Scientist: The target is the TipAS antibiotic-recognition domain-containing protein from Actinomycetota bacterium.
Target sequence: MQSNYHSSQYQNNYTKEQNQQFTEQFSLITARFQELMLQGLPPTSEEAQAAVKAQYEFTTQFWQPNKEAFKSLAMTYILPTEYSKFYQKLGDGLGQYVYEAICYWSDNNLN
Starting binder sequence: MIEAFREVASLLYSEEDVEEASEIFSERFDQIIEDYLESDDDDDDDDDDDEEMSFAEMIFILNIQTFGYLEQKKNQ

The two are predicted to dock like this:
Amino acid sequence: MQSNYHSSQYQNNYTKEQNQQFTEQFSLITARFQELMLQGLPPTSEEAQAAVKAQYEFTTQFWQPNKEAFKSLAMTYILPTEYSKFYQKLGDGLGQYVYEAICYWSDNNLN
Amino acid sequence: MIEAFREVASLLYSEEDVEEASEIFSERFDQIIEDYLESDDDDDDDDDDDEEMSFAEMIFILNIQTFGYLEQKKNQ
Repeated sequence: MQSNYHSSQYQNNYTKEQNQQFTEQFSLITARFQELMLQGLPPTSEEAQAAVKAQYEFTTQFWQPNKEAFKSLAMTYILPTEYSKFYQKLGDGLGQYVYEAICYWSDNNLN
Repeated sequence: MIEAFREVASLLYSEEDVEEASEIFSERFDQIIEDYLESDDDDDDDDDDDEEMSFAEMIFILNIQTFGYLEQKKNQ
């Protein structure tokens, strides 16, 4: 029996506490992208590329994407879905900004 | 949201694996929605403000985790 039972039923062997920690880590990365975009720094800037590297490192806690896979995952930011609507609330064009940043980083750092 | 997952996953993985992963994604997505919108089953944790602000990010993490499942199957 689960001593820390909660209504969450994730099947990845992650606890609710672990997923909360993951969400907090990822939120800091998203906030960084927001900040950089608002400063007018392009997605190809050294600063934005460092933020993509942080997101890549975060992702590798789960699996290690190659170039095609990481770019494909980034399409989630721009597909016309409820995702893109949430990111649009964080900043006009943020999803496109992050997608472009990830694609550039992937082309230069992954195979 | 499941349609976005499927569209991206189908570029990289077989139809059979994507279908299996889509069922996993849907089950976990439904659980996140239930927790986010209702939170009535003794989830009285006052630290849930992160979940409201982070809903989209919880779903994006679910994408990452489910792609991890797909990649593991591809390598088997």

Colleague: Structures and outcomes alike are computed here, not measured, so any effect on binding is an estimate that still needs an experiment to confirm it.

Scientist: With the starting binder as the baseline, one mutant combines R to E at position 28, D to N at position 43, A to L at position 56 and Q to K at position 65. R28 hydrogen-bonds to the target's N12, A56 lies against its F86 and Y87, and Q65 touches Y14 and F62 and hydrogen-bonds to N19. D43 touches nothing steadily. Does the mutant retain, exceed or fall short of the baseline's predicted binding?

Colleague: It is predicted to retain it, so the baseline stays. E28 keeps the hydrogen bond to N12, K65 keeps all of Q65's contacts, and L56 keeps F86 but loses Y87. N43 still touches nothing. Probably the new polar side chains at 28 and 65 can simply do the old ones' work.

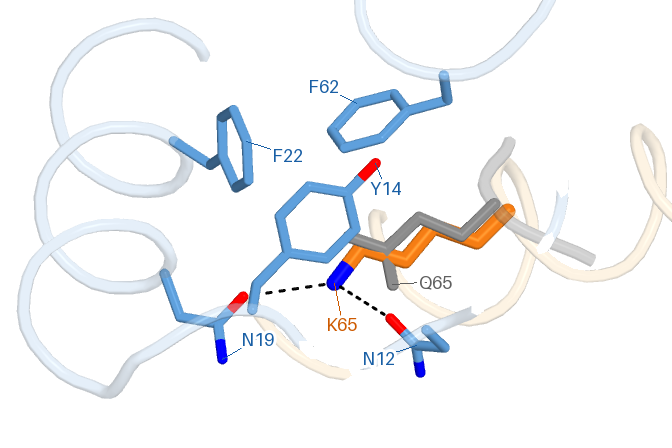
Q to K at position 65, with the old side chain in gray, the new one in orange, and the target's N12, Y14, N19, F22 and F62 in blue. Dashes in these pictures mark polar contacts in a single prediction; the discussion ignores those that don't recur across predictions.

Scientist: Next, V to I at position 8, L to E at position 12, I to Q at position 32 and D to Y at position 41. On the first helix, V8 touches the target's S72, and L12 packs against E68, A69 and S72. I32 and D41 have no steady contact. Is this mutant predicted to be an improvement on the baseline?

Colleague: No, a step backward in the predictions, and the baseline is unchanged. I8 adds M75 and L79, but E12 only grazes E68. Q32 grazes N19, and Y41 touches nothing. A likely reason is that E12 swaps a greasy side chain for a negative charge next to the target's own negative E68.

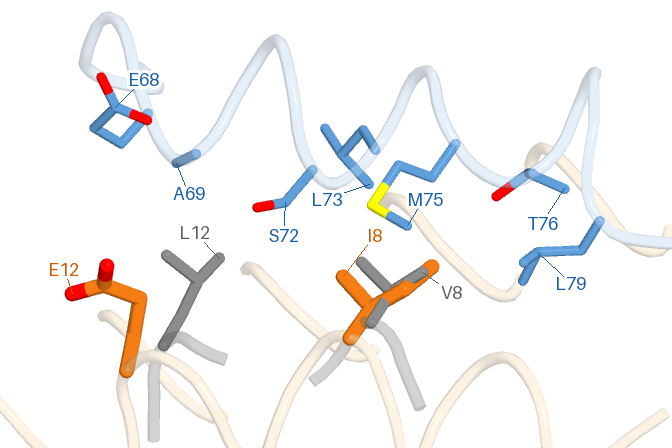
V to I at position 8 and L to E at position 12, near the target's E68, A69, S72, L73, M75, T76 and L79.

Scientist: What's the predicted binding outcome of D to Y at position 48, A to E at position 56, E to S at position 57 and M to Q at position 58? On the third helix, E57 touches the target's F26 and S27 and hydrogen-bonds to S27 and T30. A56 meets F86 and Y87, M58 meets T23, and D48 meets nothing.

Colleague: No meaningful shift is predicted, so the baseline stands. S57 keeps the hydrogen bond to S27, loses the one to T30, and now touches T23 instead of F26. E56 keeps F86, Q58 keeps T23, and Y48 remains without contact. Perhaps serine, though smaller, is still polar enough to serve at 57.

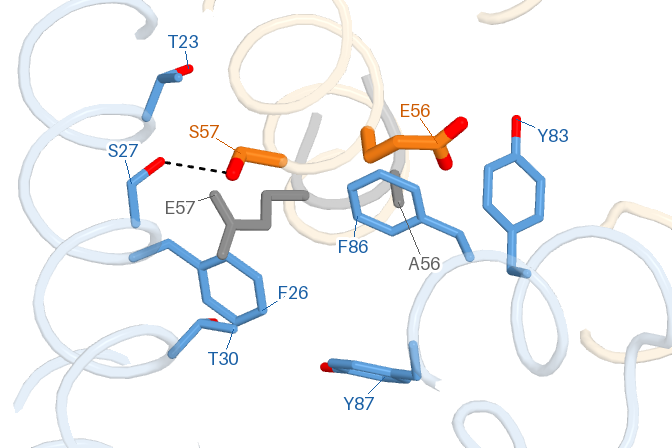
E to S at position 57 and A to E at position 56, near the target's T23, F26, S27, T30, Y83, F86 and Y87.

Scientist: If we introduced I to L at position 32, A to D at position 56, E to I at position 57 and F to M at position 60, should we expect the binder to improve? F60 packs against the target's F26, L73, T76 and Y77. A56 and E57 have the contacts already described, and I32 has none.

Colleague: No, the predictions show no meaningful change, and nothing carries forward. The binder's pose shifts. D56 forms a salt bridge with K89. I57 loses both hydrogen bonds but packs on T23, F26, S27 and F86. M60 gives up L73 and T76 for Y83, F86 and Y87, while L32 stays out of contact. The new charge pair and greasy contacts may offset the lost hydrogen bonds.

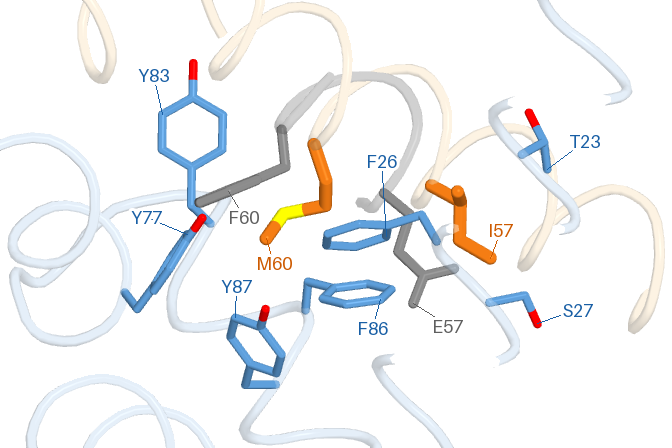
F to M at position 60 and E to I at position 57, near the target's T23, F26, S27, Y77, Y83, F86 and Y87.

Scientist: What would you expect I to V at position 32, E to D at position 57, I to M at position 61 and F to L at position 67 to do to the strength of binding, if anything? I61 packs on the target's F22, T23 and F58, and F67 on W63 and L73. E57 still bonds to S27 and T30, and I32 is idle.

Colleague: Probably nothing, by prediction, so the baseline holds. D57 keeps both hydrogen bonds and adds one to Y87. M61 trades T23 for N19, and L67 keeps W63 but loses L73. V32 is idle too. A fair inference is that each contacting residue keeps its character, acidic for acidic and greasy for greasy.

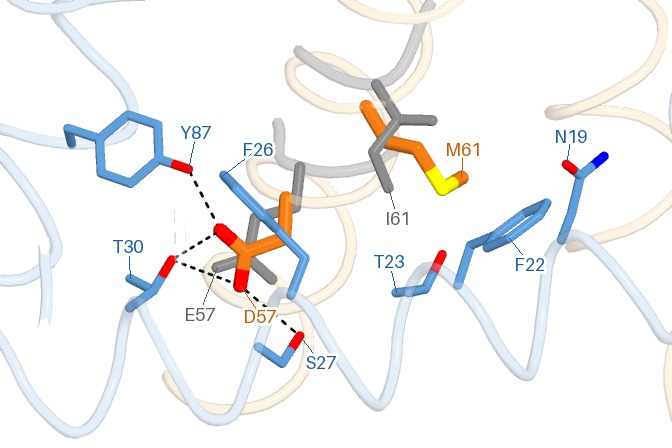
E to D at position 57 and I to M at position 61, near the target's N19, F22, T23, F26, S27, T30 and Y87.

Scientist: Now I to V at position 32, E to L at position 57, M to I at position 58 and E to M at position 71. E57 hydrogen-bonds to the target's S27 and T30, M58 touches T23, E71 touches W63, and I32 touches nothing. Does this mutant retain, exceed or fall short of the baseline?

Colleague: It is predicted to fall short, and the baseline remains. The pose shifts again. L57 packs on T23, F26 and F86 without any hydrogen bond, I58 and V32 only graze T23 and N19, and M71 adds A69 to W63. Losing the polar links at 57 may contribute, but I57 lost them too without a predicted drop, so the cause stays open.

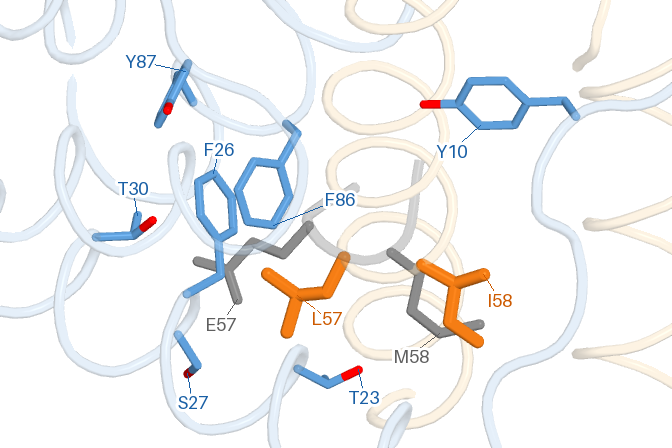
E to L at position 57 and M to I at position 58, near the target's Y10, T23, F26, S27, T30, F86 and Y87.

Scientist: Is a mutant with L to Y at position 12, D to Y at position 50, E to D at position 57 and I to F at position 64 predicted to improve on the baseline? L12 packs on the target's E68, A69 and S72. I64 packs on F58, F62 and L73, and its backbone hydrogen-bonds to W63. E57 bonds to S27 and T30, and D50 touches nothing.

Colleague: No, a step backward is predicted, and the baseline is kept. Y12 gains hydrogen bonds to S72 and to the backbone of E68 but loses A69. F64 adds F26, yet the backbone bond to W63 is gone. D57 keeps its bonds and adds Y87, and Y50 touches nothing. Perhaps the bulkier rings at 12 and 64 fit less well than the compact greasy residues.

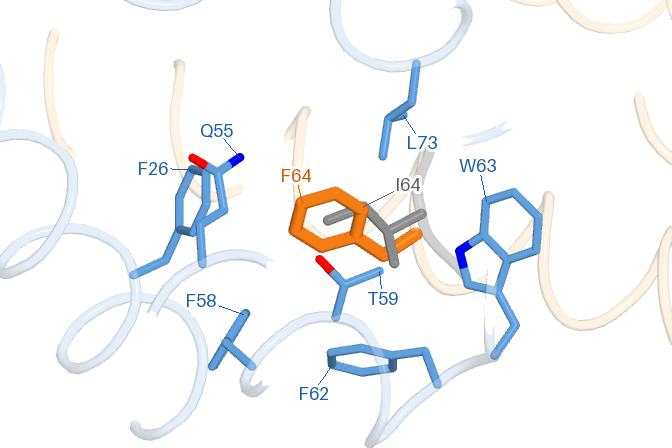
I to F at position 64, near the target's F26, Q55, F58, T59, F62, W63 and L73.

Scientist: What's the predicted outcome of M to K at position 1, R to A at position 28, E to L at position 57 and I to A at position 61? M1 packs on the target's E82, Y83 and F86, R28 bonds to N12, E57 bonds to S27 and T30, and I61 packs on F22, T23 and F58.

Colleague: A large reduction is predicted, so the baseline is retained. The model no longer places the binder with any confidence, which leaves no new contacts to interpret. One plausible contributor is A61, which is too small to fill isoleucine's place among the target's greasy residues.

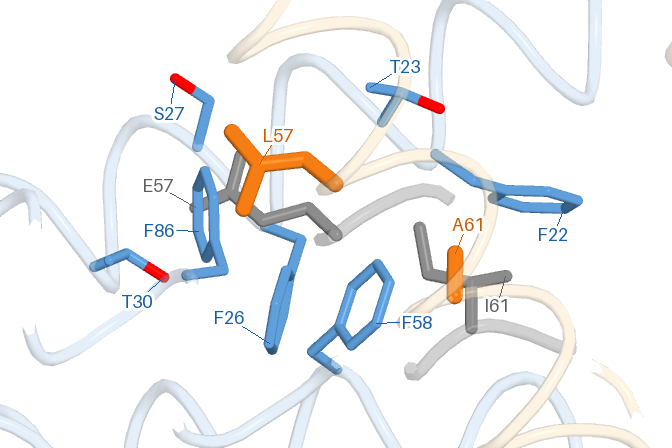
E to L at position 57 and I to A at position 61, near the target's F22, T23, F26, S27, T30, F58 and F86.

Scientist: If we introduced Q to S at position 31, D to H at position 43, I to L at position 61 and N to L at position 63, should we expect improvement? I61 packs on the target's F22, T23 and F58, and N63 hydrogen-bonds to Y83. Q31 and D43 are out of contact.

Colleague: No, no meaningful change is expected from the predictions, and the baseline stays. L61 keeps F22 and F58 and swaps T23 for N19 and F62. L63 loses the bond to Y83 and packs on T76 instead. S31 and H43 stay out of contact. Leucine is as greasy as isoleucine, which probably explains why 61 tolerates it.

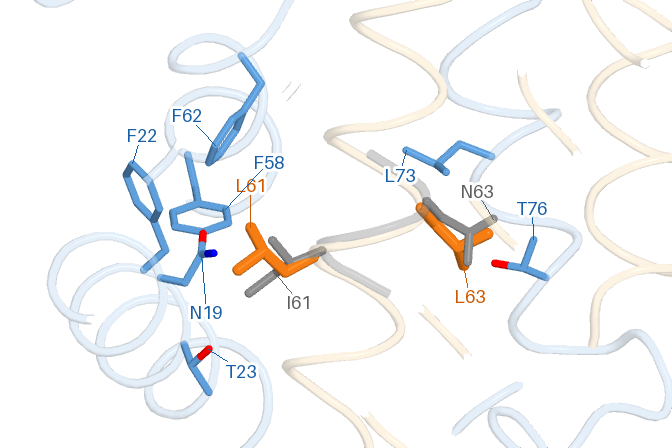
I to L at position 61 and N to L at position 63, near the target's N19, F22, T23, F58, F62, L73 and T76.

Scientist: What would you expect E to N at position 57, I to V at position 59, N to M at position 63 and T to N at position 66 to do to binding strength? E57 touches the target's F26 and bonds to S27 and T30, I59 packs on Y83, N63 bonds to Y83, and T66 touches nothing.

Colleague: Probably strengthen it, and by a large predicted margin, so all four substitutions join the baseline. N57 keeps F26 and both hydrogen bonds, V59 keeps Y83, M63 packs on T76 and Y83, and N66 grazes N12. Asparagine may suit 57 because it bonds without carrying a charge, but the four came together and the credit can't be divided.

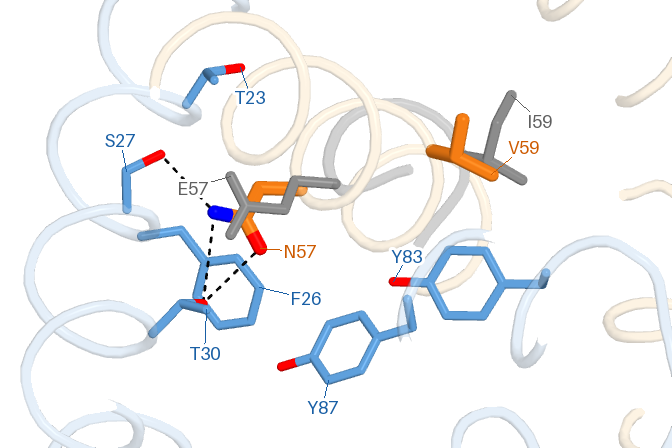
E to N at position 57 and I to V at position 59, near the target's T23, F26, S27, T30, Y83 and Y87.

Scientist: On that new baseline, take V to F at position 8, E to L at position 52, Q to M at position 65 and Y to R at position 69. V8 packs on the target's S72 and T76, E52 on F86 and K89, and Y69 on Y10 and N12. Q65 touches Y14 and F62 and bonds to N19. Does the mutant retain, exceed or fall short of the baseline?

Colleague: It is predicted to fall far short, and the baseline stands. F8 moves to M75, T76 and L79, L52 keeps only F86, and R69 merely grazes Y5 and Y10. M65 still packs on Y14 and F62, but methionine can't replace the hydrogen bond to N19, which may be part of the loss.

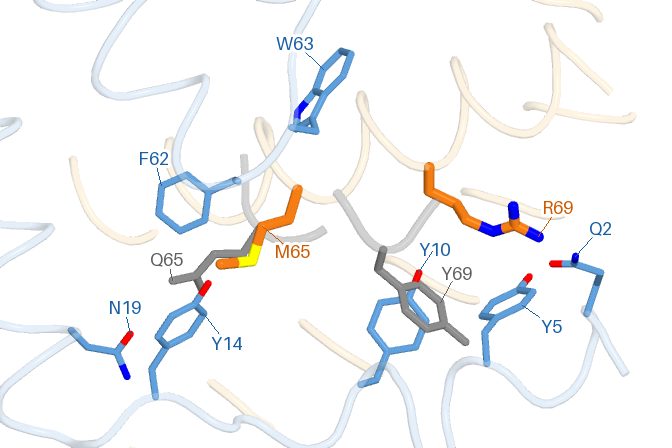
Q to M at position 65 and Y to R at position 69, near the target's Q2, Y5, Y10, Y14, N19, F62 and W63.

Scientist: Is V to A at position 8, R to E at position 28, M to R at position 58 and Q to K at position 65 predicted to be an improvement? V8 packs on the target's S72 and T76, R28 now only grazes N12, N13 and Y14, M58 touches T23, and Q65 touches Y14 and F62 and bonds to N19.

Colleague: Yes, an improvement is predicted, and all four carry forward. A8 lightly touches S72, M75, T76 and L79, E28 packs on Q11, and R58 packs on N19. K65 keeps Y14 and F62 and bonds to N12. Polar and charged side chains plausibly suit the polar Q11, N12 and N19. Still, E28 and K65 also appeared in a mutant that came out level, so neither is a proven source of the gain.

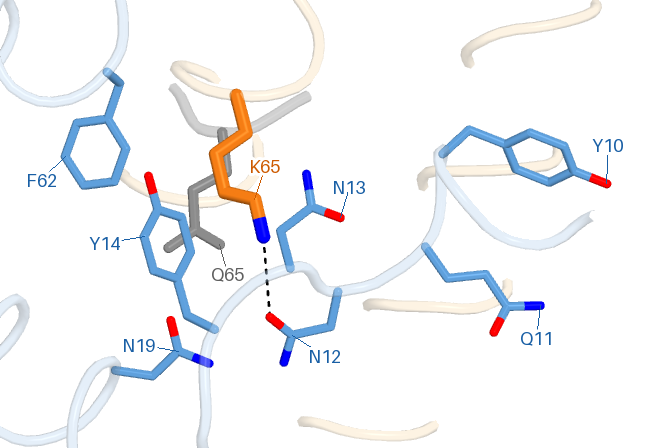
Q to K at position 65, near the target's Y10, Q11, N12, N13, Y14, N19 and F62.

Scientist: What's the predicted outcome of I to V at position 2, E to L at position 7, I to E at position 33 and D to L at position 40? E7 grazes the target's L79, and the other three have no steady contact.

Colleague: An improvement is predicted, and these four join the baseline too. L7 grazes T81 as well as L79, while V2, E33 and L40 still touch nothing steadily. A greasy L7 may sit better beside L79 than a charged residue, but contacts this slight don't really explain the gain.

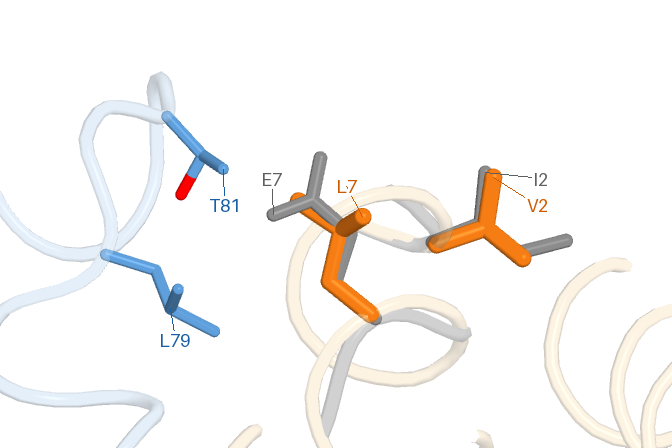
E to L at position 7 and I to V at position 2, near the target's L79 and T81.

Scientist: If we introduced M to I at position 53, R to L at position 58, M to L at position 63 and K to Q at position 65, should we expect improvement? M53 packs on the target's S27, T30, A31 and L90, R58 on N19, M63 on T76 and Y83, and K65 on Y14 and F62.

Colleague: No, expect a large decline by prediction, with the baseline unchanged. I53 keeps only L90, and L63 keeps T76 but loses Y83. L58 still packs on N19, and Q65 on Y14 and F62. Isoleucine and leucine are shorter than methionine, so reduced reach at 53 and 63 is a reasonable suspicion.

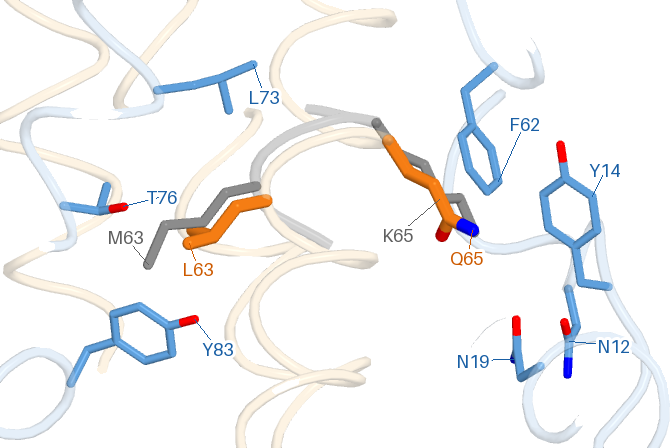
K to Q at position 65 and M to L at position 63, near the target's N12, Y14, N19, F62, L73, T76 and Y83.

Scientist: What would L to Q at position 7, R to Y at position 58, V to L at position 59 and G to A at position 68 do to binding strength? L7 grazes the target's L79 and T81, R58 packs on N19, V59 packs on Y83, and G68 grazes W63.

Colleague: Probably weaken it, by a large predicted margin, so the baseline stays. Yet the new side chains hold their contacts. Q7 and L59 match the old ones, Y58 bonds to N19 and adds T23, and A68 packs on W63. What disappears is two backbone hydrogen bonds, from A56 to Y87 and from I64 to W63. The added bulk may disturb the helix enough to cost them.

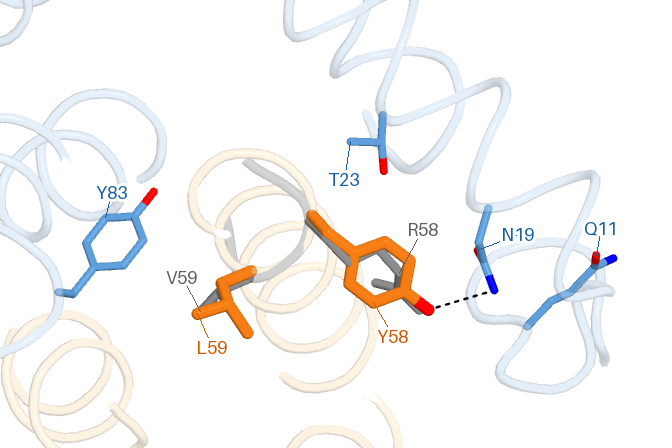
R to Y at position 58 and V to L at position 59, near the target's Q11, N19, T23 and Y83.

Scientist: Now M to K at position 1, E to L at position 28, D to R at position 49 and K to N at position 65. M1 packs on the target's E82, Y83 and F86, E28 grazes Y10 and N12, D49 grazes L90, and K65 packs on Y14 and F62. Does it retain, exceed or fall short of the baseline?

Colleague: It is predicted to fall far short, and the baseline is kept. K1 loses Y83, L28 packs on Q11, and R49 has no steady contact. N65 only grazes Y10 and F62, probably because asparagine is much shorter than lysine.

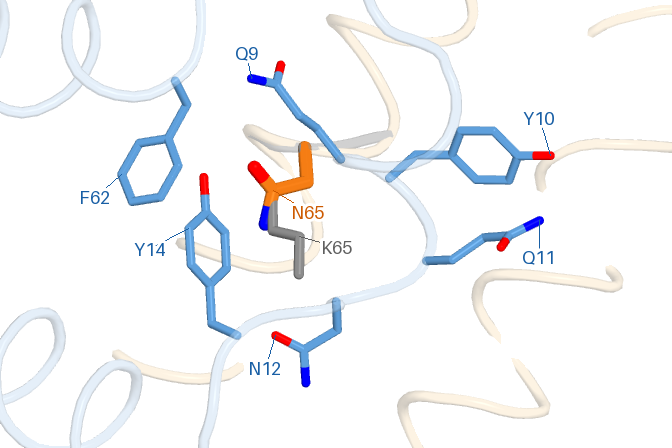
K to N at position 65, near the target's Q9, Y10, Q11, N12, Y14 and F62.

Scientist: Is A to G at position 4, A to K at position 8, F to Y at position 60 and M to L at position 63 predicted to improve on the baseline? A4 packs on the target's T81 and Y83, and A8 grazes S72, M75, T76 and L79. F60 packs on F26, L73, Y77 and Y83, with a backbone bond to Y83, and M63 packs on T76 and Y83.

Colleague: No, a large step backward is predicted, and the baseline holds. G4 has no steady contact, K8 packs on T76 and L79, and L63 loses Y83. Y60 keeps all four packing partners but not the backbone bond. A likely factor is K8, which puts a charge where the target offers greasy M75 and L79.

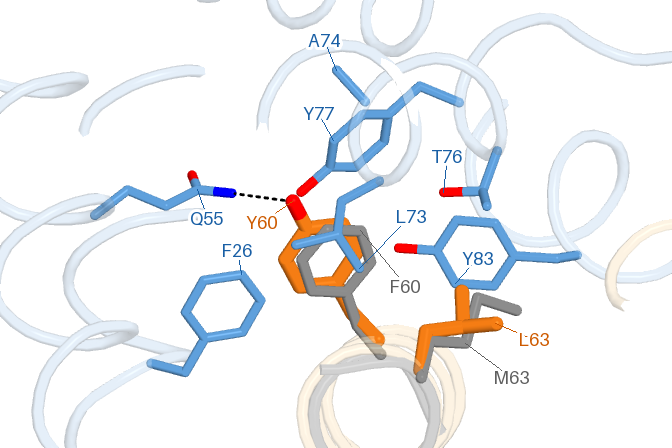
F to Y at position 60 and M to L at position 63, near the target's F26, Q55, L73, A74, T76, Y77 and Y83.

Scientist: What's the predicted outcome of Q to V at position 31, R to T at position 58, I to R at position 64 and F to Q at position 67? I64 packs on the target's T59, F62 and L73, with a backbone bond to W63. F67 packs on W63, S72 and L73, R58 packs on N19, and Q31 touches nothing.

Colleague: A large reduction is predicted, so the baseline remains. The binder again has no dependable placement, and no new contacts can be read. The likeliest reason is that R64 and Q67 set a charge and a polar group against greasy F62, W63 and L73.

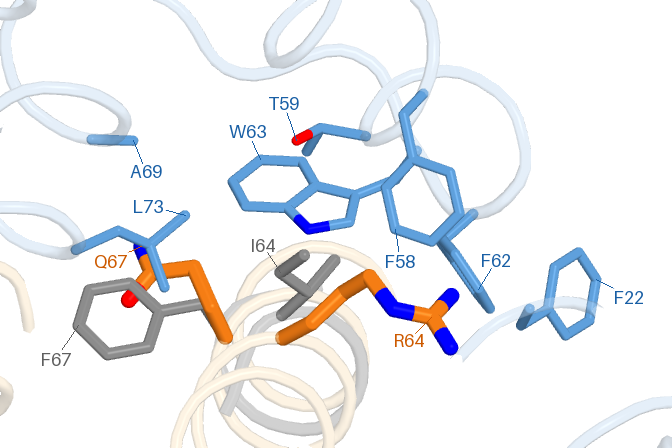
I to R at position 64 and F to Q at position 67, with the variant laid onto the earlier design's pose, near the target's F22, F58, T59, F62, W63, A69 and L73.

Scientist: If we introduced M to L at position 1, L to Q at position 12, E to H at position 28 and N to T at position 57, should we expect improvement? M1 packs on the target's E82, Y83 and F86, L12 on E68, A69 and S72, and N57 on F26, with hydrogen bonds to S27, T30 and Y87. E28 grazes Y10 and N12.

Colleague: No, expect a large decline by prediction, and the baseline stays. L1 keeps only Y83. Q12 bonds to S72 but loses A69, and H28 packs on Y10 and bonds to its backbone. T57 packs on F22, T23 and F26 without any of the three hydrogen bonds, a loss that may matter here.

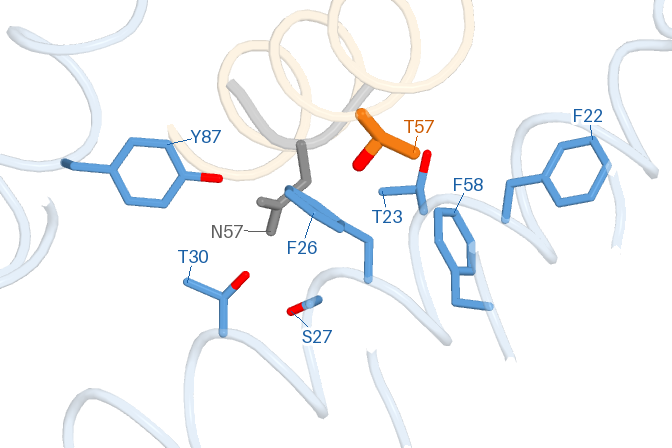
N to T at position 57, near the target's F22, T23, F26, S27, T30, F58 and Y87.

Scientist: Which design is best overall?

Colleague: The last baseline, which carries V2, L7, A8, E28, E33, L40, N57, R58, V59, M63, K65 and N66. It is predicted to bind far better than the starting binder.
Final binder sequence: MVEAFRLAASLLYSEEDVEEASEIFSEEFDQIEEDYLESLDDDDDDDDDDEEMSFANRVFILMIKNFGYLEQKKNQ

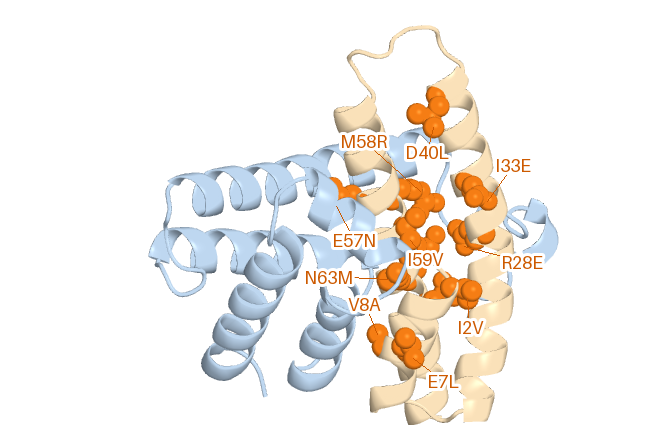
The whole final complex, with the target in pale blue, the binder in pale orange, and the side chains that differ from the start as orange spheres.

Scientist: So what does this target want from a binder?

Colleague: The predictions favor a third helix that carries most of the interface. Its greasy face, F60, I61, I64 and F67, meets the target's F22, F26, F58, F62, W63 and L73. Similar greasy residues at 60, 61 and 67 come out level, while mutants with A61, R64 or Q67 fall sharply. Position 57 favors asparagine, which hydrogen-bonds to S27, T30 and Y87. Serine, aspartate and isoleucine each appear in a level mutant, but leucine only in losing ones.

Scientist: And around that core?

Colleague: Methionine is favored at 63, where it reaches T76 and Y83. Leucine there is level early on but appears in two large declines later. Long, positively charged side chains are favored at 58 and 65, near N19 and Y14. At 28, glutamate appears in a level mutant and a better one, while alanine, leucine and histidine appear only in declines. On the first helix, keep L12 against E68, A69 and S72, since every mutant that replaces it falls. Keep position 8 small, because isoleucine, phenylalanine and lysine all come with losses. Keep M1 as well, as lysine and leucine there accompany large declines.

Scientist: What should be avoided?

Colleague: Charges facing the target's greasy residues, side chains cut too short to reach, and extra bulk where the fit is already close. The doubt that remains is that substitutions came in fours, so these are patterns across mutants, not isolated effects.